The target is the copper chaperone PCu(A)C from Burkholderiales.

Target sequence: MVVSDAWARPTVAGQPSGAAYLAIENRGQAADKLIAAQLPQANSTELHNMAMEGTVMRMRSVDGVELPPGQTVRLKPGGLHLMLLGLKTPLKTGESLPLTLRFQHAGELTVPLTVGPAPTATAPSHGHGQGHGTQDRPHHSHR

Starting minibinder sequence: RRRIVKGFEISVRGSGERTLERIEIRFSSRVERVIEESKSERELIERMELLMEFFAGILHRRGVRDIEIEIRFVYADRQ

The predicted pose of the binder on its target:
């Protein structure tokens, strides 16, 4: 499993929940499934999906995210996401937090979750990439 | 194709200590402002996604599980 671009929107004081997003590439030859996640700043997490179907937006909880072999599955605004429940402290821009993901077969993986705006994707190149150089994010705190 | 959104209805379903069925929520003045302030249908959809996520967090804290939230957009379509 290769996890990239893990990020969450900042939250304000008193906000009970947040959302986190990431990309997961299953480089194996067998299907796997993301079944759970944990973040120290939240009492629990859930997996949710959001979709637009005609004139209706629908959101519902899901019990896992299917990860087909050789494919990248993206959790992104407007789709699959991690709901962070019972936030103990606000998520502040610039924080890097340990996000632990549990896969049905691959086990656990801990990755840095960056609090801030969505990371820039650069395929195709639109001149929006910031991943060049040694420091690629605006300085509001060290990542 | 641009469509004009004139309103929306929110329906919530879930289970837990109590089963929620349908709750019609009207935000007439707030809905009008969201529609007026949105520069595009995409921006309106994004704003409603954030609102939906906020509601889900509240409902989950209240013990509602297996939550399904639907927002039906009401359009003033031209045929």
């Amino acid at each position: 499993m290769v996890v990239s671009d893990a990020w969450a929107r900042p939250t304000v004081a008193g906000q009970p929940s947040g959302a986190a997003y990431l990309a997961i590439e299953n480089r194996g030859q067998a299907a796997d499934k993301l079944i759970a996640a944990q973040l120290p700043q939240a009492n629990s997490t859930e997996l949710h999906n959001m979709a637009m179907e005609g004139t209706v937006m629908r959101m519902r909880s899901v019990d896992g995210v299917e990860l087909p072999p050789g494919q990248t599955v993206r959790l992104k605004p407007g789709g699959l996401h991690l709901m962070l429940l019972g936030l103990k402290t606000p998520l502040k821009t610039g924080e890097s937090l340990p996000l632990t993901l549990r896969f049905q077969h691959a086990g656990e993986l801990t990755v840095p979750l960056t609090v801030g705006p969505a990371p820039t994707a650069t395929a195709p190149s639109h001149g929006h990439g910031q991943g060049h150089g040694t420091q690629d994010r605006p300085h509001h705190s060290h990542r | 194709r641009r469509r004009i959104v004139k309103g929306f209805e929110i329906s919530v379903r879930g289970s837990g200590e109590r089963t929620l069925e349908r709750i019609e929520i009207r935000f007439s003045s707030r809905v009008e402002r969201v529609i007026e302030e949105s520069k595009s249908e995409r921006e309106l959809i994004e704003r409603m996604e954030l609102l939906m996520e906020f509601f889900a967090g509240i409902l989950h804290r209240r013990g509602v599980r297996d939550i399904e939230i639907e927002i039906r957009f009401v359009y003033a379509d031209r045929q």

All structures and binding effects described here are computed estimates that only experiment could confirm.

What the R61->W/I69->V/F73->N mutant is predicted to do to binding, relative to the starting design, is reduce it. Originally, binder I69 and F73 form backbone hydrogen bonds to target M59 and T55, F73 rests against target M52 and M57, and binder R61 grazes target P16. The mutant has no reliable pose, so the loss of aromatic packing is only a possible cause. The start remains the working design.

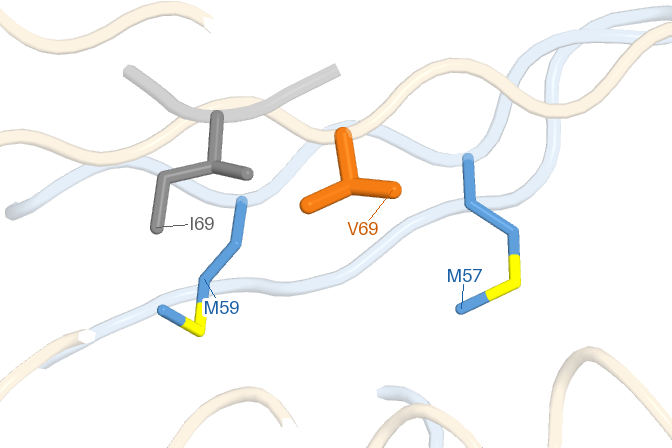
I69->V, laid onto the earlier design's pose beside target M57 and M59, with the old side chain gray, the new one orange and target residues blue. Throughout, dashed lines are the polar contacts of just the one model drawn; some don't hold up in repeat predictions, and the text doesn't count them.

With M48->I/E68->W/E70->V in place, modelled binding is weaker than for the working design. Binder M48 had touched target M57, while the glutamates on the binder's second strand formed salt bridges, E68 with target R58 and R60, and E70 with R58. Neither replacement can supply that charge, which may matter, although no dependable pose emerges to show it.

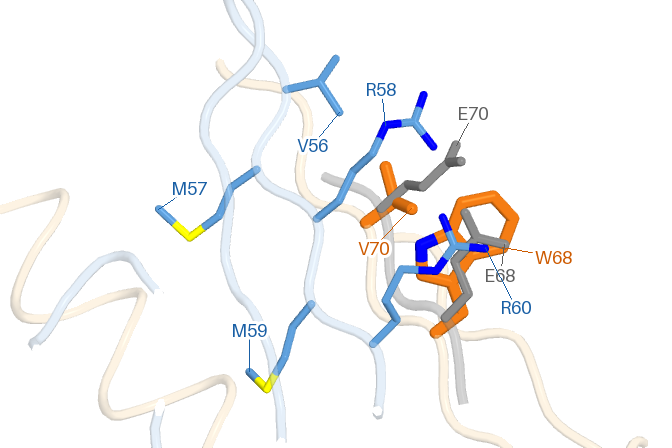
E68->W/E70->V beside target V56, M57, R58, M59 and R60.

Introducing M52->W/G57->R/R61->M lowers predicted affinity. In the working design, binder M52 lies among target M50, M57 and M59, and binder G57 sits close to target S17 and L85. Bulkier side chains could crowd both sites, but here too the placement of the binder is uncertain, and the edits are dropped.

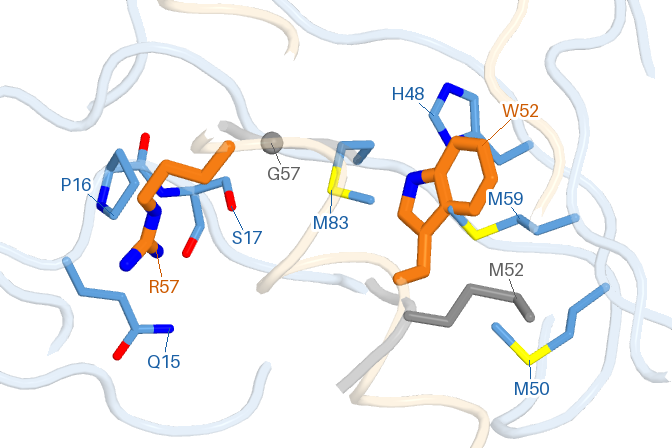
M52->W/G57->R, laid onto the earlier design's pose near target P16, S17, H48, M50, M59 and M83.

Following I45->L/A56->Y, the complex shows improved binding in the prediction. Both edits lie on the binder's second helix. A56 hardly reached the target, whereas Y56 packs against target E46, H48, M59, M83 and L85 and hydrogen-bonds to E46 and H48. Tyrosine suits such a mixed surface, offering a ring to the nonpolar side chains and a hydroxyl to the polar ones. Binder H60 loses its own bond to E46, and L45 adds target M52 to its contact with M57. The edits are not tested separately, and both enter the working design.

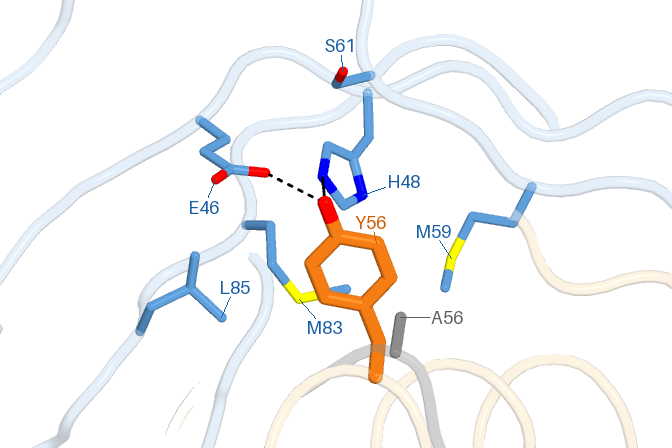
A56->Y among target E46, H48, M59, M83 and L85.

For the G57->T/R72->F mutant, computed affinity falls relative to the working design. T57 packs against target P16 and S17 and hydrogen-bonds to S17, but the backbone bond from binder E53 to S17 disappears. F72 touches target V56, as the arginine did. The threonine may simply displace a useful interaction, so added contact need not mean a better fit.

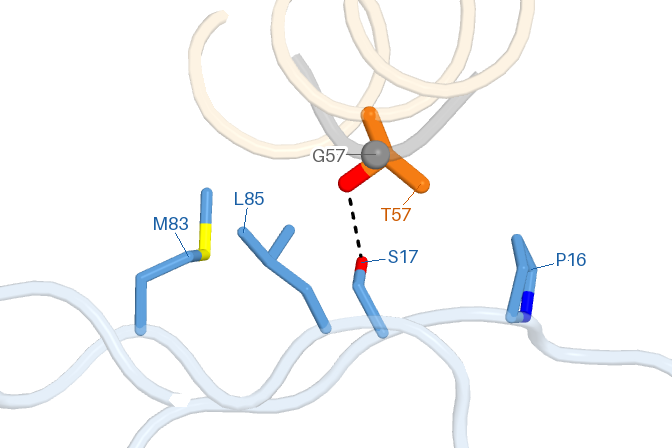
G57->T near target P16, S17, M83 and L85.

The L45->Y/F54->G/I58->T mutant is a worse predicted binder than the working design. Binder F54 and I58 both leaned on target P16, and the smaller residues largely give that up. The binder shifts, gaining backbone hydrogen bonds to target S17, while Y45 touches target M52 but not M57. Binder M52 also leaves target M50, M57 and R58, a plausible source of the decline.

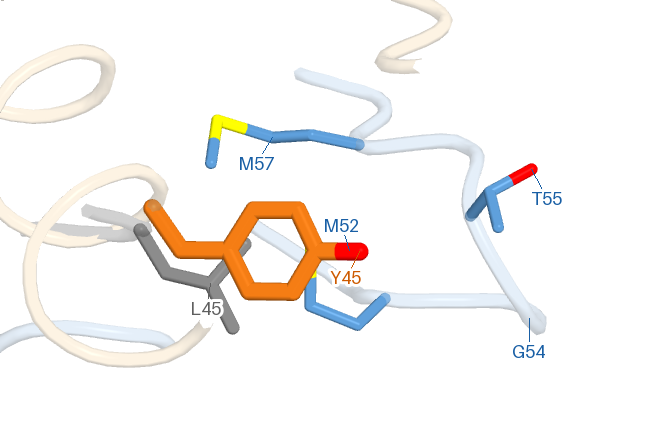
L45->Y near target M52, G54, T55 and M57.

What M52->L/Y56->I/I69->E does to predicted binding is essentially nothing. L52 retains only target M59 from the methionine's contacts, and I56 packs against target H48, M59 and M83 without the tyrosine's hydrogen bonds. E69 preserves the backbone bond to M59, which needs no particular side chain. The contacts do not explain why these losses cost so little, and the working design stays as it is.

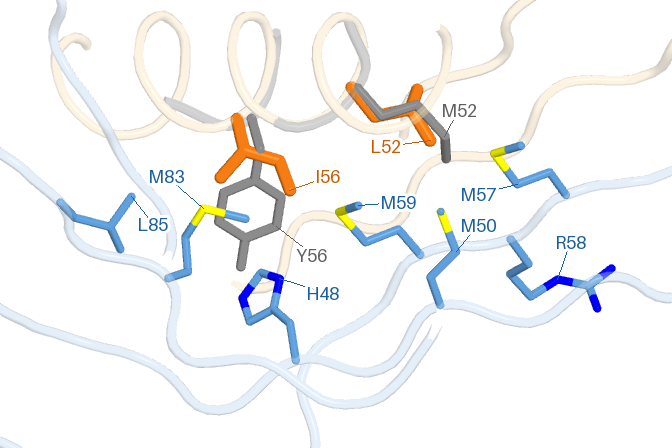
Y56->I/M52->L near target H48, M50, M57, M59, M83 and L85.

With I23->E/E53->Q/I58->D in place, predicted binding is much stronger than for the working design. Binder Q53 gives up the glutamate's salt bridge with target R9 but hydrogen-bonds to target Y21 and H81, while still contacting S17 and M83. Its neutral amide can both donate and accept hydrogen bonds, which may suit this partly nonpolar site better than a charge. D58 has little contact with target P16, and E23, on the first helix, has no lasting contact at all. The gain belongs to the edits as a group, and all three are carried forward.

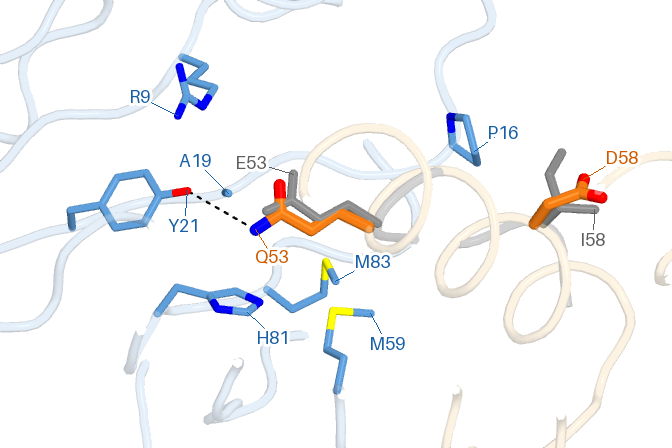
E53->Q/I58->D near target R9, P16, Y21, H81 and M83.

Introducing S11->A/I71->V/Y75->I keeps computed affinity about where it was. Binder position 11 lies away from the interface, V71 maintains the backbone bond to target M57, and I75 touches target T55 as the tyrosine did. These interactions apparently tolerate smaller side chains, but the edits are not adopted.

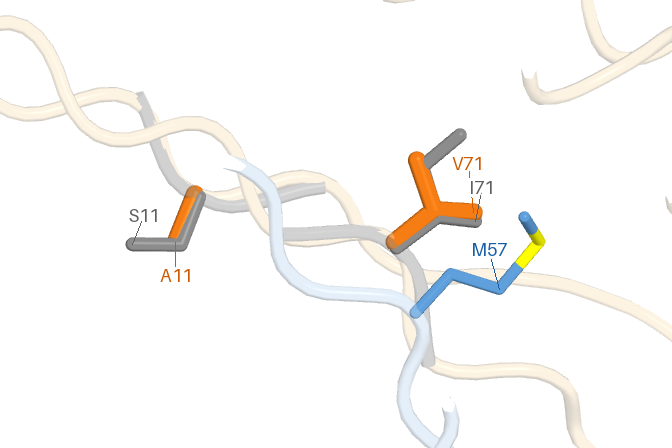
I71->V/S11->A, with target M57 drawn.

Following M52->K/E68->M/R72->E, the modelled complex shows greatly impaired binding. Binder K52 hydrogen-bonds to the backbone of target M57 but loses the packing against target M50 and R58, and it brings a charge among methionines. M68 scarcely reaches target R60, which the glutamate lay against, while E72 still touches target V56. The cost of partly burying lysine is a likely contributor, though it is not isolated.

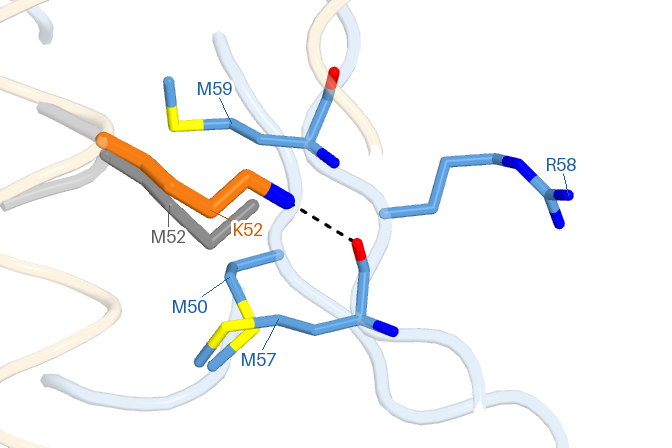
M52->K among target M50, M57, R58 and M59.

For the L45->Y/M48->T/F54->G mutant, predicted affinity rises. Binder Y45 spans target M52 and M57, where the leucine by now reached only M52, and aromatic rings generally pack well against methionine sulfur. T48 keeps contact with target M57, and binder I71 gains it. G54 surrenders the phenylalanine's contacts with target Q15 and P16. The same edits at 45 and 54 appeared earlier in a weaker mutant whose pose shifted, so their value seems to depend on the surrounding residues. This mutant becomes the working design.

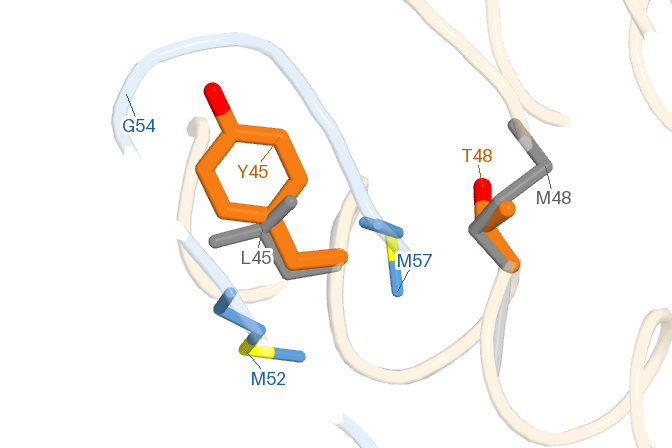
L45->Y/M48->T beside target M52, G54 and M57.

The I4->V/H60->R/I71->V mutant is predicted to bind about as well as the working design. Binder R60 adds a salt bridge with target E46 and still touches target L85, but binder Y56 loses L85. V71 holds its backbone bond to target M57 without the isoleucine's packing, and V4 makes no lasting contact. The gains and losses may cancel.

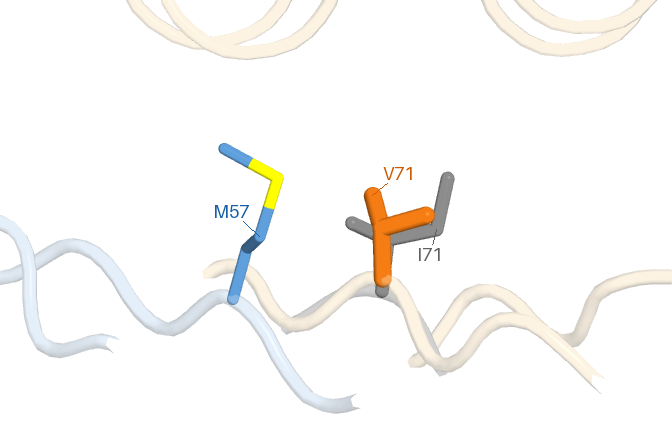
I71->V beside target M57.

What H60->R/I71->V alone does to computed binding is again next to nothing. The salt bridge to target E46 returns, as do the packing losses at target L85 and M57. Binder position 4 thus appears unimportant here, and neither mutant replaces the working design.

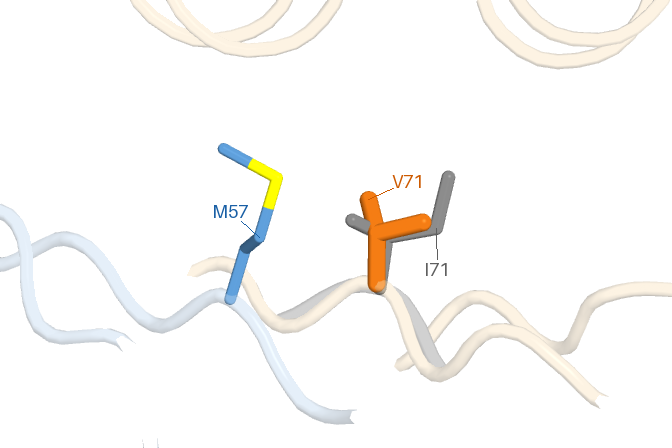
I71->V with target M57 alongside.

With L50->Y/Y56->M/I69->Y in place, predicted binding is weaker. Binder Y50 still meets target R9, and Y69 keeps the backbone bond to target M59. M56 touches only target H48 and M59, without the tyrosine's hydrogen bonds, and binder M52 loses target M50 and R58. Thinner packing may be responsible, but similar losses were tolerated in the mutant carrying I56, so the other edits could share the cost.

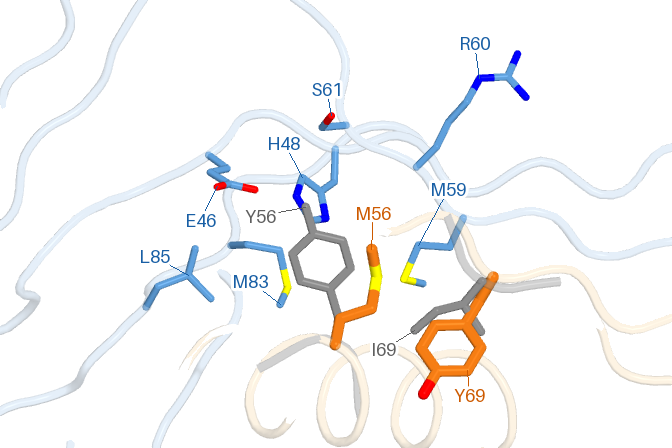
Y56->M/I69->Y near target E46, H48, M59, R60, M83 and L85.

Introducing Q53->R/F73->Y/Y75->I lowers modelled affinity. Binder R53 retains the bonds to target S17 and Y21 and reaches G18 and A19, but it places a positive charge near target R9, and binder L50 loses contact with that arginine. Y73 adds packing against target M52 and T55, while I75, tolerated earlier, stays on T55. Repulsion from R9 is a reasonable suspect.

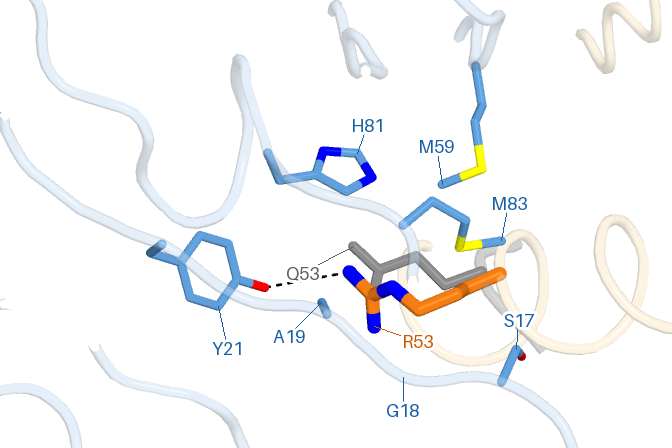
Q53->R among target S17, G18, A19, Y21, H81 and M83.

Following I10->V/S15->T, predicted binding is essentially unchanged. These conservative edits lie in the binder's first strand and a loop, and neither position touches the target consistently before or after. They are not kept.

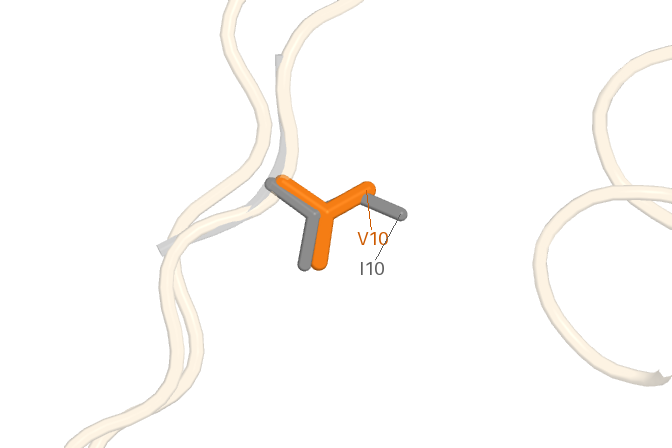
I10->V, with no target residue close enough to be drawn.

For the T48->M/Q53->E/Y56->A mutant, which restores three starting residues, computed affinity falls. Binder M48 touches target M57 as the threonine did. E53 bonds to target H81 but loses the glutamine's bonds to S17 and Y21, and A56 leaves the surface from target E46 to L85 largely uncovered. This supports the combined value of Q53 and Y56 without separating them.

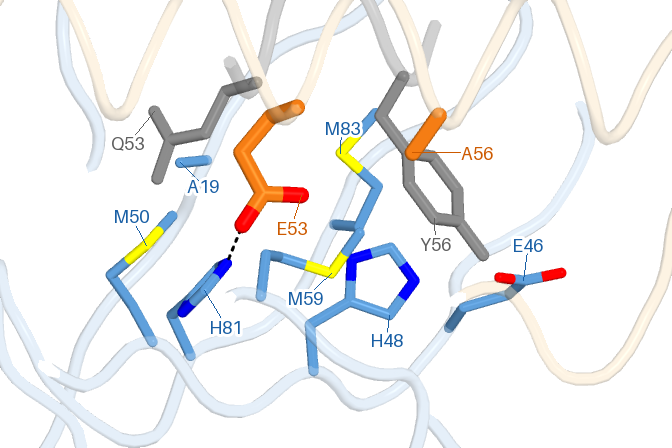
Q53->E/Y56->A near target E46, H48, M59, H81 and M83.

The best design overall is the working design completed by L45->Y/M48->T/F54->G. It differs from the start by I23->E/I45->Y/M48->T/E53->Q/F54->G/A56->Y/I58->D and is predicted to bind far better, with a confidently modelled interface.

Final sequence: RRRIVKGFEISVRGSGERTLEREEIRFSSRVERVIEESKSERELYERTELLMQGFYGDLHRRGVRDIEIEIRFVYADRQ

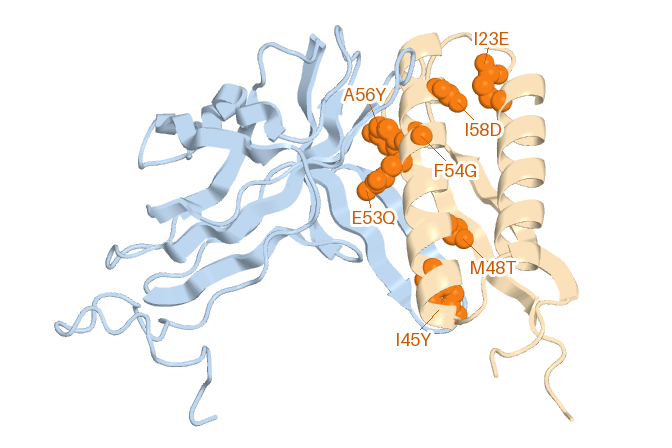
The whole final complex, with the target pale blue, the binder pale orange and the side chains that differ from the start as orange spheres.

The predictions favor a binder that pairs a strand with the target's T55 to M59 segment and lays a helix over the neighboring methionines. On the strand, binder positions 69, 71 and 73 supply backbone hydrogen bonds, and some side-chain variation is tolerated at 69 and 71. The favored design keeps F73 against target M57, and glutamates at 68 and 70 facing target R58 and R60.

On the helix, the predictions favor an uncharged, nonpolar residue at binder 52, with methionine making the broadest contact. They also favor glutamine at 53, bonding to target Y21, and tyrosine at 56, combining packing with hydrogen bonds to target E46 and H48, although isoleucine there is tolerated in one combination. Binder Y45 and T48 cover target M57 in the best design, E49 bonds to the backbone of target G78, and position 57 remains glycine.

Changes to avoid, with the caution that each was tested alongside others, are lysine or tryptophan at binder 52, a positive charge at 53 near target R9, alanine or methionine at 56, larger residues at 57 and loss of the strand's glutamates. An added salt bridge to target E46 and conservative edits away from the interface bring no predicted gain.